# Nanobody substitutions against a DUF4404 family protein

Target, a DUF4404 family protein from Pseudomonadota (possibly a single domain of it): MLQPAEIQQRFSQIQQTVNQAEEVTRNDQGAPSDIRDCIQKIAHEMPEAQRVMQSNDQSNIIECIDRLEEMGDEVKRMCRTSQPSPQVASVVTRVHDVLSELKHQLH

Starting nanobody (VHH): QVQLVESGGGLVQAGGSLRLSCAASGSISSTSSMGWYRQAPGKQRELVAAITSSGGTLYADSVKGRFTISRDNAKNTVYLQMNSLKPGDTAVYYCNLWQWSGGRFGSYWGQGTQVTVSS

Folding the sequences together gives this model.
């Protein structure tokens, strides 16, 4: 089981990855609107998720990451159907991967 | 599933106000988030405002100080008070709800309501 400091470090990396994905999807005129919207929704959830990750409530932490990872799964599915640019596909895949990694480390 | 019904759009002069409502029905999670997006002709859909079930808000920079989002959790209804409207606010406004139910993420959209701001 990860220690609280390790959870915070991993979540900080997730925050940076989501910020990068927001920038890429905002700047790519061809980015599908569904992908950009979903990345924005993940970003919108980050402040509440940060608060939860700082708690001692392990089951709430797991539930929170499970919800975020499902959003990562959804945006990755959108890449399969909309075929965005390589730059957009890359950042979406990375968002999915960092969320999935933390989920597996907490289960 | 989830159905969303928007109301309150219309034609208004610049400087005027409108209040949009969106009622959600169906299987609504206690952790759902709701928001408003808008799309003008020829432009990408953009987030206007969003609110979590706990009341946390987010606004686009272009509407801060003029628009206020609020939510009645008992009615599963989100509101957008739009003051000091400008012609650049003209768009179709869409209500959106996103949530997790049964371990699955879901995102649901209304049909949209037209807001037209004349100069």
């Amino acid at each position: 089981m990860l220690q609280p400091a390790e959870i915070q470090q991993r979540f900080s990396q997730i925050q940076q990855t989501v910020n990068q994905a927001e920038e890429v999807t905002r700047n790519d005129q061809g980015a599908p609107s569904d992908i950009r919207d979903c990345i924005q929704k993940i970003a919108h959830e980050m402040p509440e998720a940060q608060r939860v990750m700082q708690s001692n409530d392990q089951s709430n932490i797991i539930e929170c990451i499970d919800r975020l990872e499902e959003m990562g799964d959804e945006v990755k599915r959108m890449c399969r159907t909309s075929q965005p640019s390589p730059q957009v596909a890359s950042v979406v895949t990375r968002v999915h991967d960092v969320l999935s990694e933390l989920k597996h480390q907490l289960h | 599933q989830v159905q969303l019904v928007e109301s309150g759009g219309g034609l208004v002069q610049a400087g005027g106000s409108l209040r949009l409502s969106c009622a959600a029905s169906g299987s609504i999670s206690s952790t759902s988030s709701m928001g408003w997006y808008r799309q003008a002709p020829g432009k990408q859909r953009e987030l206007v405002a969003a609110i979590t079930s706990s009341g946390g808000t987010l606004y686009a920079d272009s509407v801060k100080g003029r628009f206020t989002i609020s939510r009645d959790n008992a009615k599963n209804t989100v509101y957008l008070q739009m003051n000091s409207l400008k012609p650049g606010d003209t768009a179709v406004y869409y209500c959106n709800l996103w949530q997790w139910s049964g371990g699955r993420f879901g995102s649901y959209w209304g049909q949209g309501t037209q807001v037209t701001v004349s100069s």

The site is helical and rich in charged residues, including target D37, K41, H44, E45, E48 and R51 in one stretch and R67, E70, M71 and E74 in another. Numbering is sequential along each chain and follows no antibody scheme. All structures and outcomes here are computed, and no binding has been measured.

Each mutant is built on and compared with the parent sequence, meaning the best design up to that point.

## 1. W100D

Binder W100, in CDR3, hydrogen-bonds to the backbone of target R67 and lies against R67, E70 and M71. The W100D mutant shows poorer predicted binding and is dropped. It has no reliable pose, so its contacts are unknown. Aspartate probably suffers from giving up a broad packing surface while placing negative charge near target E70.

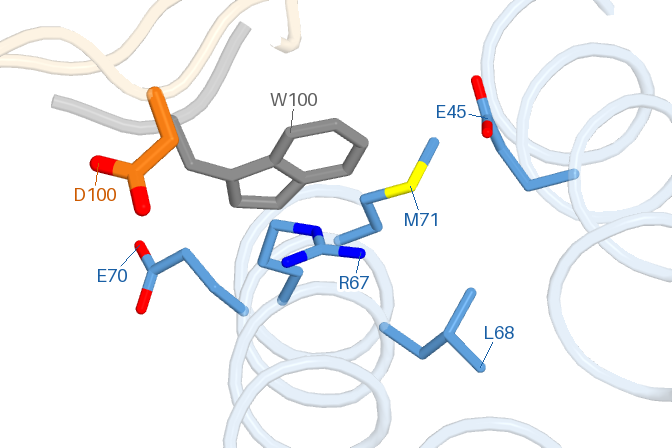
W100D overlaid on the parent pose, with the old side chain in gray, the new one in orange and target E45, R67, L68, E70 and M71 in blue. The close-ups each come from a single predicted structure, whose polar contacts are dashed; the text goes by what most predictions agree on, which may be fewer bonds.

## 2. L58S

Binder L58, in CDR2, rests against target H44. Relative to the parent sequence, L58S is predicted to favor complex formation, and it is carried forward. Serine keeps the contact with H44 and adds a hydrogen bond, suggesting that a small polar group suits this histidine. In the binder framework, Y37 gains a hydrogen bond to the backbone of target D37, while L47 meets target Q40 through packing and a backbone hydrogen bond.

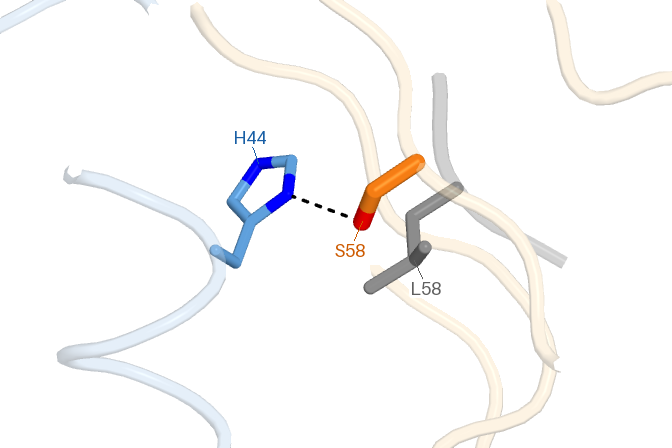
L58S beside target H44.

## 3. T52I

In the parent sequence, T52 of CDR2 hydrogen-bonds to target E48. Predicted affinity for T52I is severely compromised, and the parent stays. No dependable complex emerges. Isoleucine lacks the threonine hydroxyl, so the likely cost in this background is a lost bond to E48 with nothing to replace it.

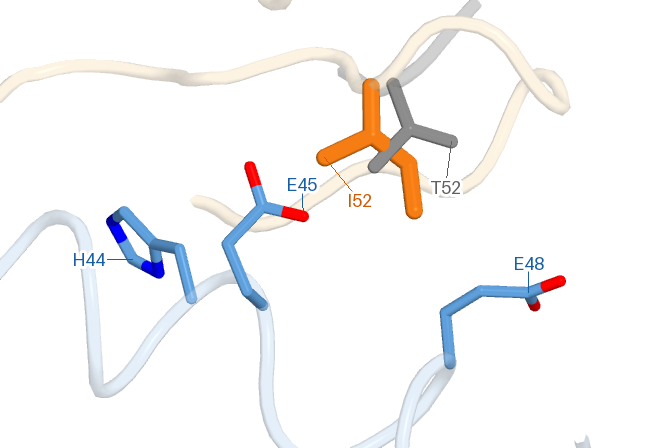
T52I with target H44, E45 and E48.

## 4. N96L+W98Y

In CDR3, N96 hydrogen-bonds to target K41, while W98 lies against target K41 and H44 and hydrogen-bonds to E45. The N96L+W98Y mutant is modelled as a much weaker binder than the parent sequence and is discarded. Its placement is uncertain. Leucine cannot hydrogen-bond through its side chain, and tyrosine positions its donor differently from tryptophan, so either could be responsible.

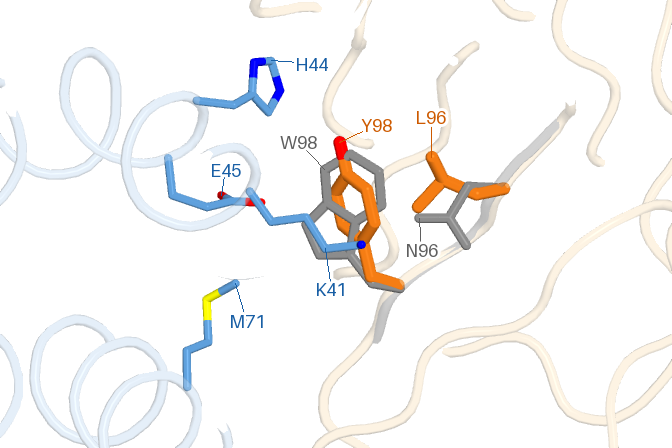
N96L+W98Y overlaid on the parent pose, with target K41, H44, E45 and M71.

## 5. S33Q

Binder S33, in CDR1, hydrogen-bonds to target E45. The S33Q mutant shows far poorer computed binding and is not kept. It cannot be placed with confidence. Glutamine can also donate hydrogen bonds, but may be too long for the gap that serine spans.

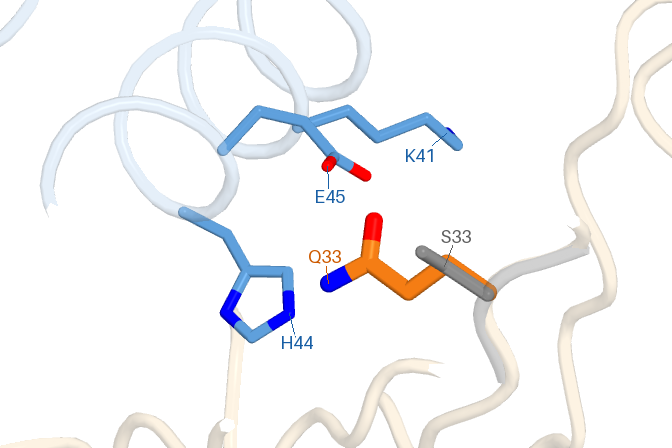
S33Q overlaid on the parent pose, with target K41, H44 and E45.

## 6. G103I

Binder G103, in CDR3, only grazes target E70. In the prediction, G103I seems to leave complex formation largely unaffected, so the parent sequence stays. Isoleucine makes the same marginal contact, suggesting room for a side chain here but little for it to grip.

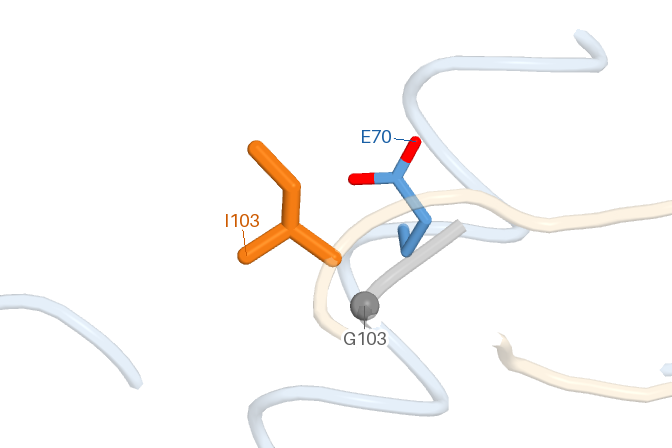
G103I near target E70.

## 7. T31V+I51M+F105W+S107E

Binder T31 (CDR1), I51 (CDR2) and S107 (CDR3) lightly touch target R67, H44 and K41, respectively. Binder F105 (CDR3) sits against target M71 and E74. Expected affinity for T31V+I51M+F105W+S107E falls sharply, and the set is dropped. There is no trustworthy pose to inspect. F105W alters the most substantial contact and may crowd it, but its effect is not isolated.

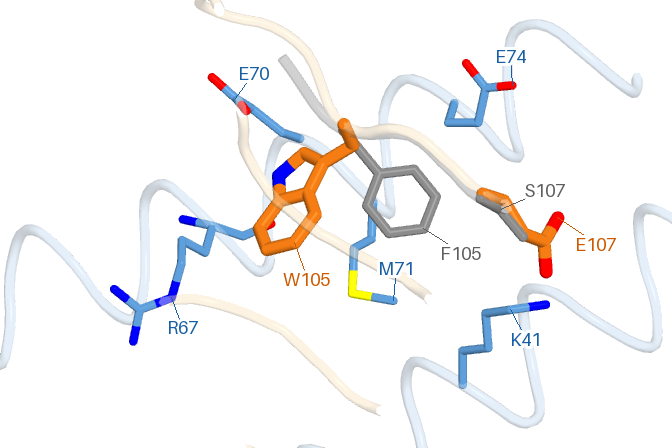
F105W and S107E overlaid on the parent pose, with target K41, R67, E70, M71 and E74.

## 8. G103A+F105V

Binder G103 skims target E70, and binder F105 covers target M71 and E74. The G103A+F105V mutant is predicted to be a far weaker binder than the parent sequence, which is retained. No clear binding mode appears. Since position 103 tolerates isoleucine, the likelier cause is that valine cannot reach the surface covered by the phenyl ring.

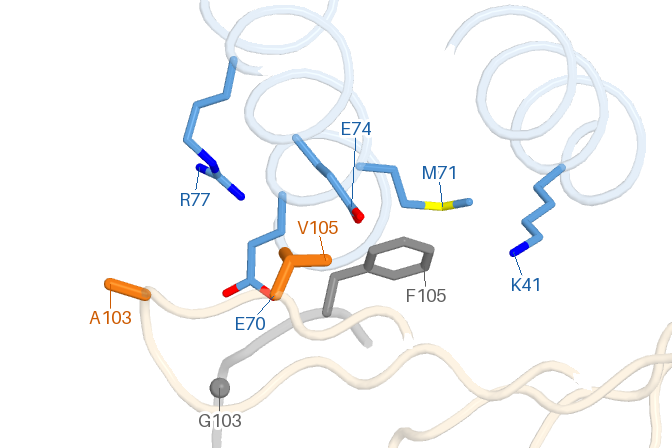
G103A+F105V with target K41, E70, M71, E74 and R77.

## 9. S33G+G103A

Binder S33 hydrogen-bonds to target E45, while binder G103 hardly contacts target E70. The S33G+G103A mutant shows much poorer modelled binding and is set aside. The nanobody adopts a different pose, with G33 making no consistent contact and A103 lying against target Q13 and Q16, outside the site. Together with S33Q, this suggests that the short serine hydrogen bond helps position the binder.

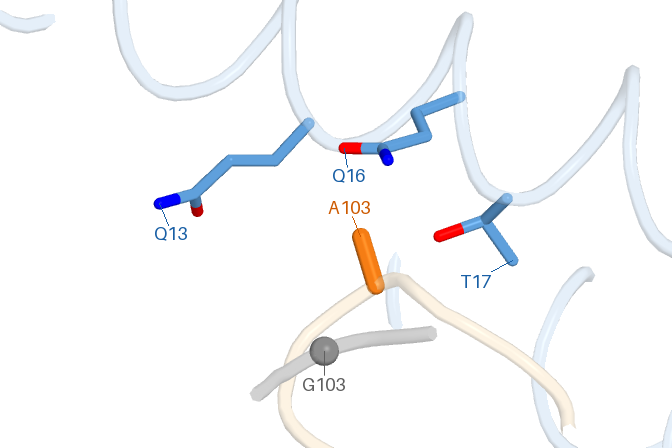
G103A with target Q13, Q16 and T17, the parent overlaid on the mutant pose.

## 10. T52I+S54L+G56S+S107D

In CDR2, T52 and S54 both hydrogen-bond to target E48, and G56 has no stable contact. Binder S107 brushes target K41. Relative to the parent sequence, T52I+S54L+G56S+S107D is predicted to strongly favor complex formation, and all four substitutions are carried forward.

Binder I52 now fits against target H44, E45 and E48. Binder L54 and S56 both lie against target E48 and hydrogen-bond to it through their backbones, and the S56 side chain bonds to target E48 and R51. Binder D107 forms a salt bridge with target K41.

T52I is unfavorable alone, so the new bonds to E48 plausibly make the threonine hydroxyl dispensable and free position 52 for packing. No single substitution can be credited with the gain.

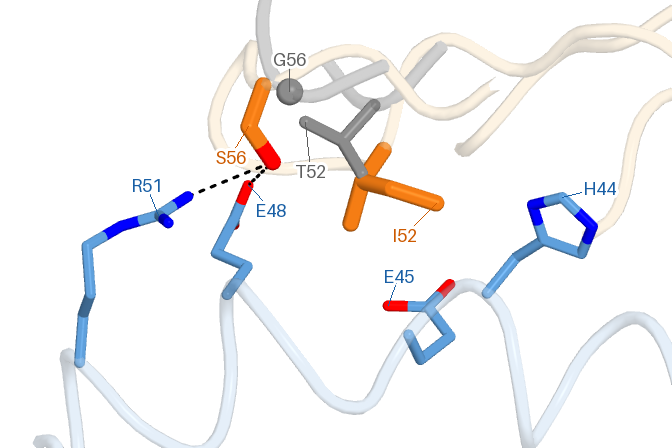
T52I and G56S with target H44, E45, E48 and R51.

## 11. L54E+F105E

Binder L54 meets target E48 through packing and a backbone hydrogen bond, and binder F105 rests on target M71 and E74. Computed affinity for L54E+F105E is heavily compromised, and neither substitution is kept. The pose is unresolved. Both put a carboxylate beside a target glutamate, so repulsion is a likely cause, along with lost nonpolar contact.

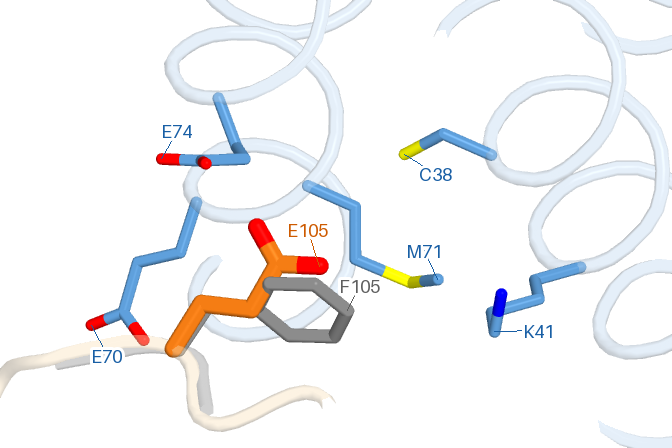
F105E overlaid on the parent pose, with target C38, K41, E70, M71 and E74.

## 12. L54S+S56N+W100Y+D107S

Binder L54 and S56 hold target E48, with S56 also bonding to target R51. Binder W100 lies across target R67, E70 and M71, and binder D107 pairs with target K41. The L54S+S56N+W100Y+D107S mutant is expected to bind much more weakly than the parent sequence and is dropped. Its contacts cannot be read reliably. It undoes much of mutant 10, including the salt bridge, and may leave I52 unsupported as in mutant 3. The share due to W100Y is unknown.

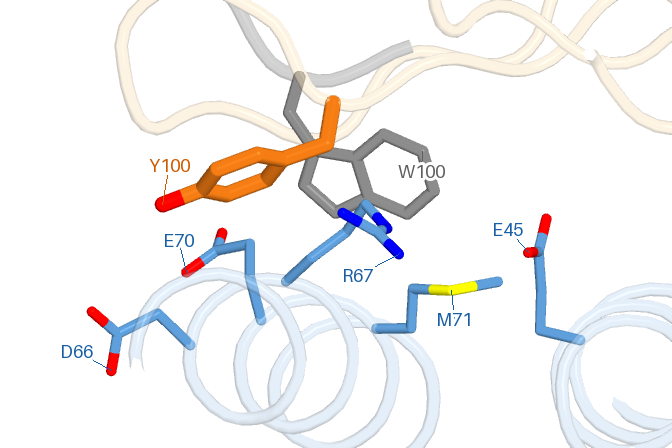
W100Y with target E45, D66, R67, E70 and M71.

## 13. T31L+W100R

Binder T31 just reaches target R67. Binder W100 bonds to the backbone of that arginine and lies against target R67, E70 and M71. The T31L+W100R mutant shows better predicted binding and becomes the parent sequence.

Binder R100 gives up the backbone bond and the M71 contact, but still packs against target R67 and E70 and adds a salt bridge to E70. Binder L31 only grazes target E63. Elsewhere, binder S53 gains a hydrogen bond to target E48, and binder W98 picks up target M71. A long, positive side chain near E70 is the likelier source of the gain and fits the W100D result, although T31L may contribute.

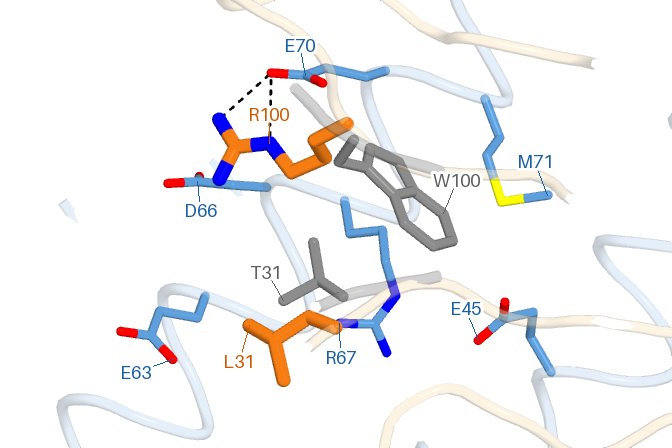
T31L+W100R with target E45, E63, D66, R67, E70 and M71.

## 14. I52K+G103K+R104Y+F105I

Binder I52 sits against target H44, E45 and E48. In CDR3, G103 and R104 skim target E70, and F105 covers target M71 and E74. Relative to the parent sequence, I52K+G103K+R104Y+F105I is computed to strongly disfavor complex formation and is discarded. No convincing pose results. Lysine may fit poorly at position 52 despite the nearby glutamates, or the loss of the F105 ring may dominate.

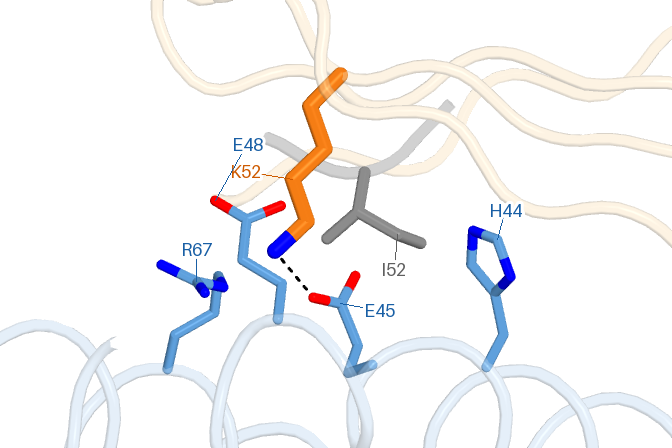
I52K with target H44, E45, E48 and R67.

## 15. S33N+L54Y+S56Y+D107W

Binder S33 bonds to target E45, binder L54 and S56 to target E48 (S56 also to R51), and binder D107 to target K41. Modelled affinity for S33N+L54Y+S56Y+D107W drops steeply, so the parent sequence stands.

The pose shifts. Binder N33 keeps the E45 bond, but Y54 lies against target E63, Y56 against target E48, and W107 against target D37 and C38. Binder I52 and S53 lose their E48 contacts, and binder Y37 loses a hydrogen bond to target K41. The bulky rings appear to trade specific polar bonds for less useful packing.

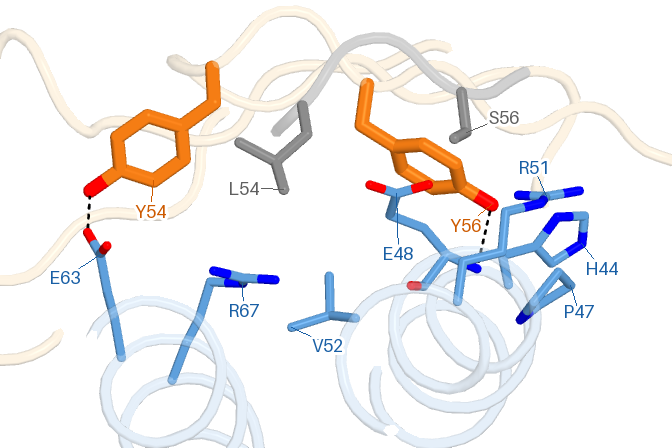
L54Y and S56Y with target H44, P47, E48, R51, V52, E63 and R67.

## 16. S56D+G103Y

Binder S56 hydrogen-bonds to target E48 and R51, while binder G103 brushes target E70. The S56D+G103Y mutant is predicted to be a far weaker binder than the parent sequence and is not kept. It docks differently, with D56 lacking a steady partner and Y103 resting on target H44 and P47 and bonding to R51. Repulsion between aspartate and target E48 plausibly disrupts the original arrangement, though tyrosine may also encourage the alternative.

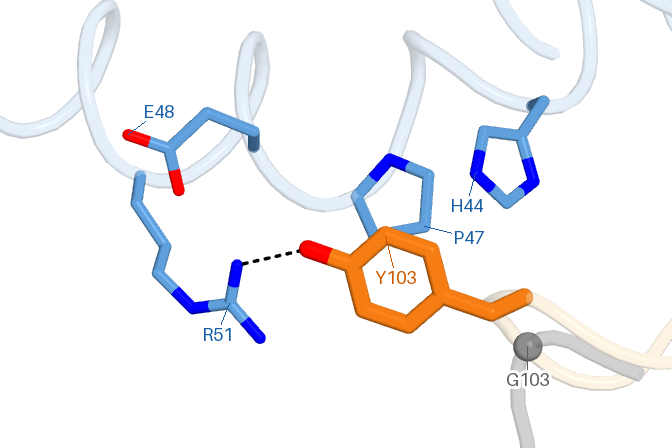
G103Y with target H44, P47, E48 and R51, the parent overlaid on the mutant pose.

## 17. S56T+Y59L

In CDR2, S56 bonds to target E48 and R51, and Y59 has only slight contact with target H44. The S56T+Y59L mutant shows essentially unchanged predicted binding, and the parent sequence stays. Binder T56 reproduces the serine contacts, probably because it keeps a hydroxyl at the same reach, and L59 remains peripheral.

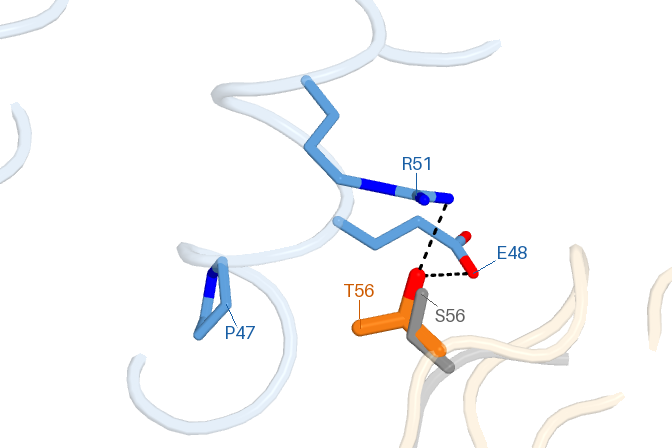
S56T with target P47, E48 and R51.

## The resulting design

The best design is mutant 13: QVQLVESGGGLVQAGGSLRLSCAASGSISSLSSMGWYRQAPGKQRELVAAIISLGSTSYADSVKGRFTISRDNAKNTVYLQMNSLKPGDTAVYYCNLWQRSGGRFGDYWGQGTQVTVSS

It carries T31L+T52I+S54L+G56S+L58S+W100R+S107D. Its predicted binding is far better than that of the starting nanobody, and its interface is modelled with confidence.

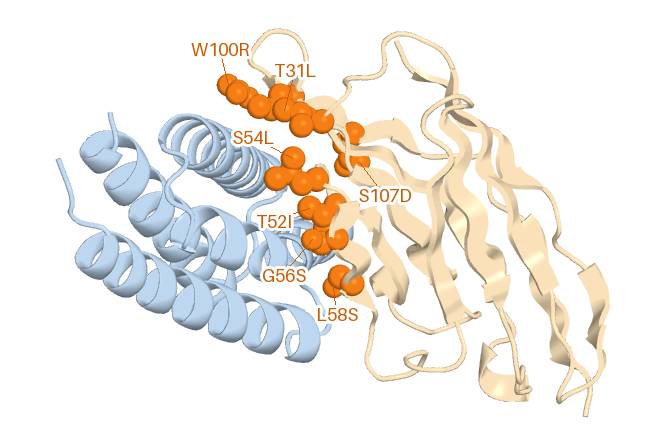
The whole final complex, with the target in pale blue, the binder in pale orange and side chains that differ from the start as orange spheres.

## What this target wants from a binder

In CDR1 and CDR2, the predictions favor small hydroxyl side chains: serine at 33 for target E45, serine at 58 for target H44, and serine or threonine at 56 for target E48 and R51. Binder S53 and the backbone of residues 54 to 56 complete the bonding around E48. Isoleucine at 52 is favored only in company with the other substitutions of mutant 10.

In CDR3, they favor complementary charges beside aromatic packing: arginine at 100 for target E70, aspartate at 107 and asparagine at 96 for target K41, tryptophan at 98 for target K41, E45 and M71, and phenylalanine at 105 for target M71 and E74. Much of this evidence comes from combined substitutions. Binder framework residues Y37, Q44, R45, L47 and W109 also contact the target, mainly around R36 to K41, but are untested.

The predictions argue against acidic residues at binder positions 54, 56, 100 and 105, which all face target glutamates. They also disfavor designs that replace S33 or F105, or that put bulky rings in place of the short polar side chains at 56 and 107.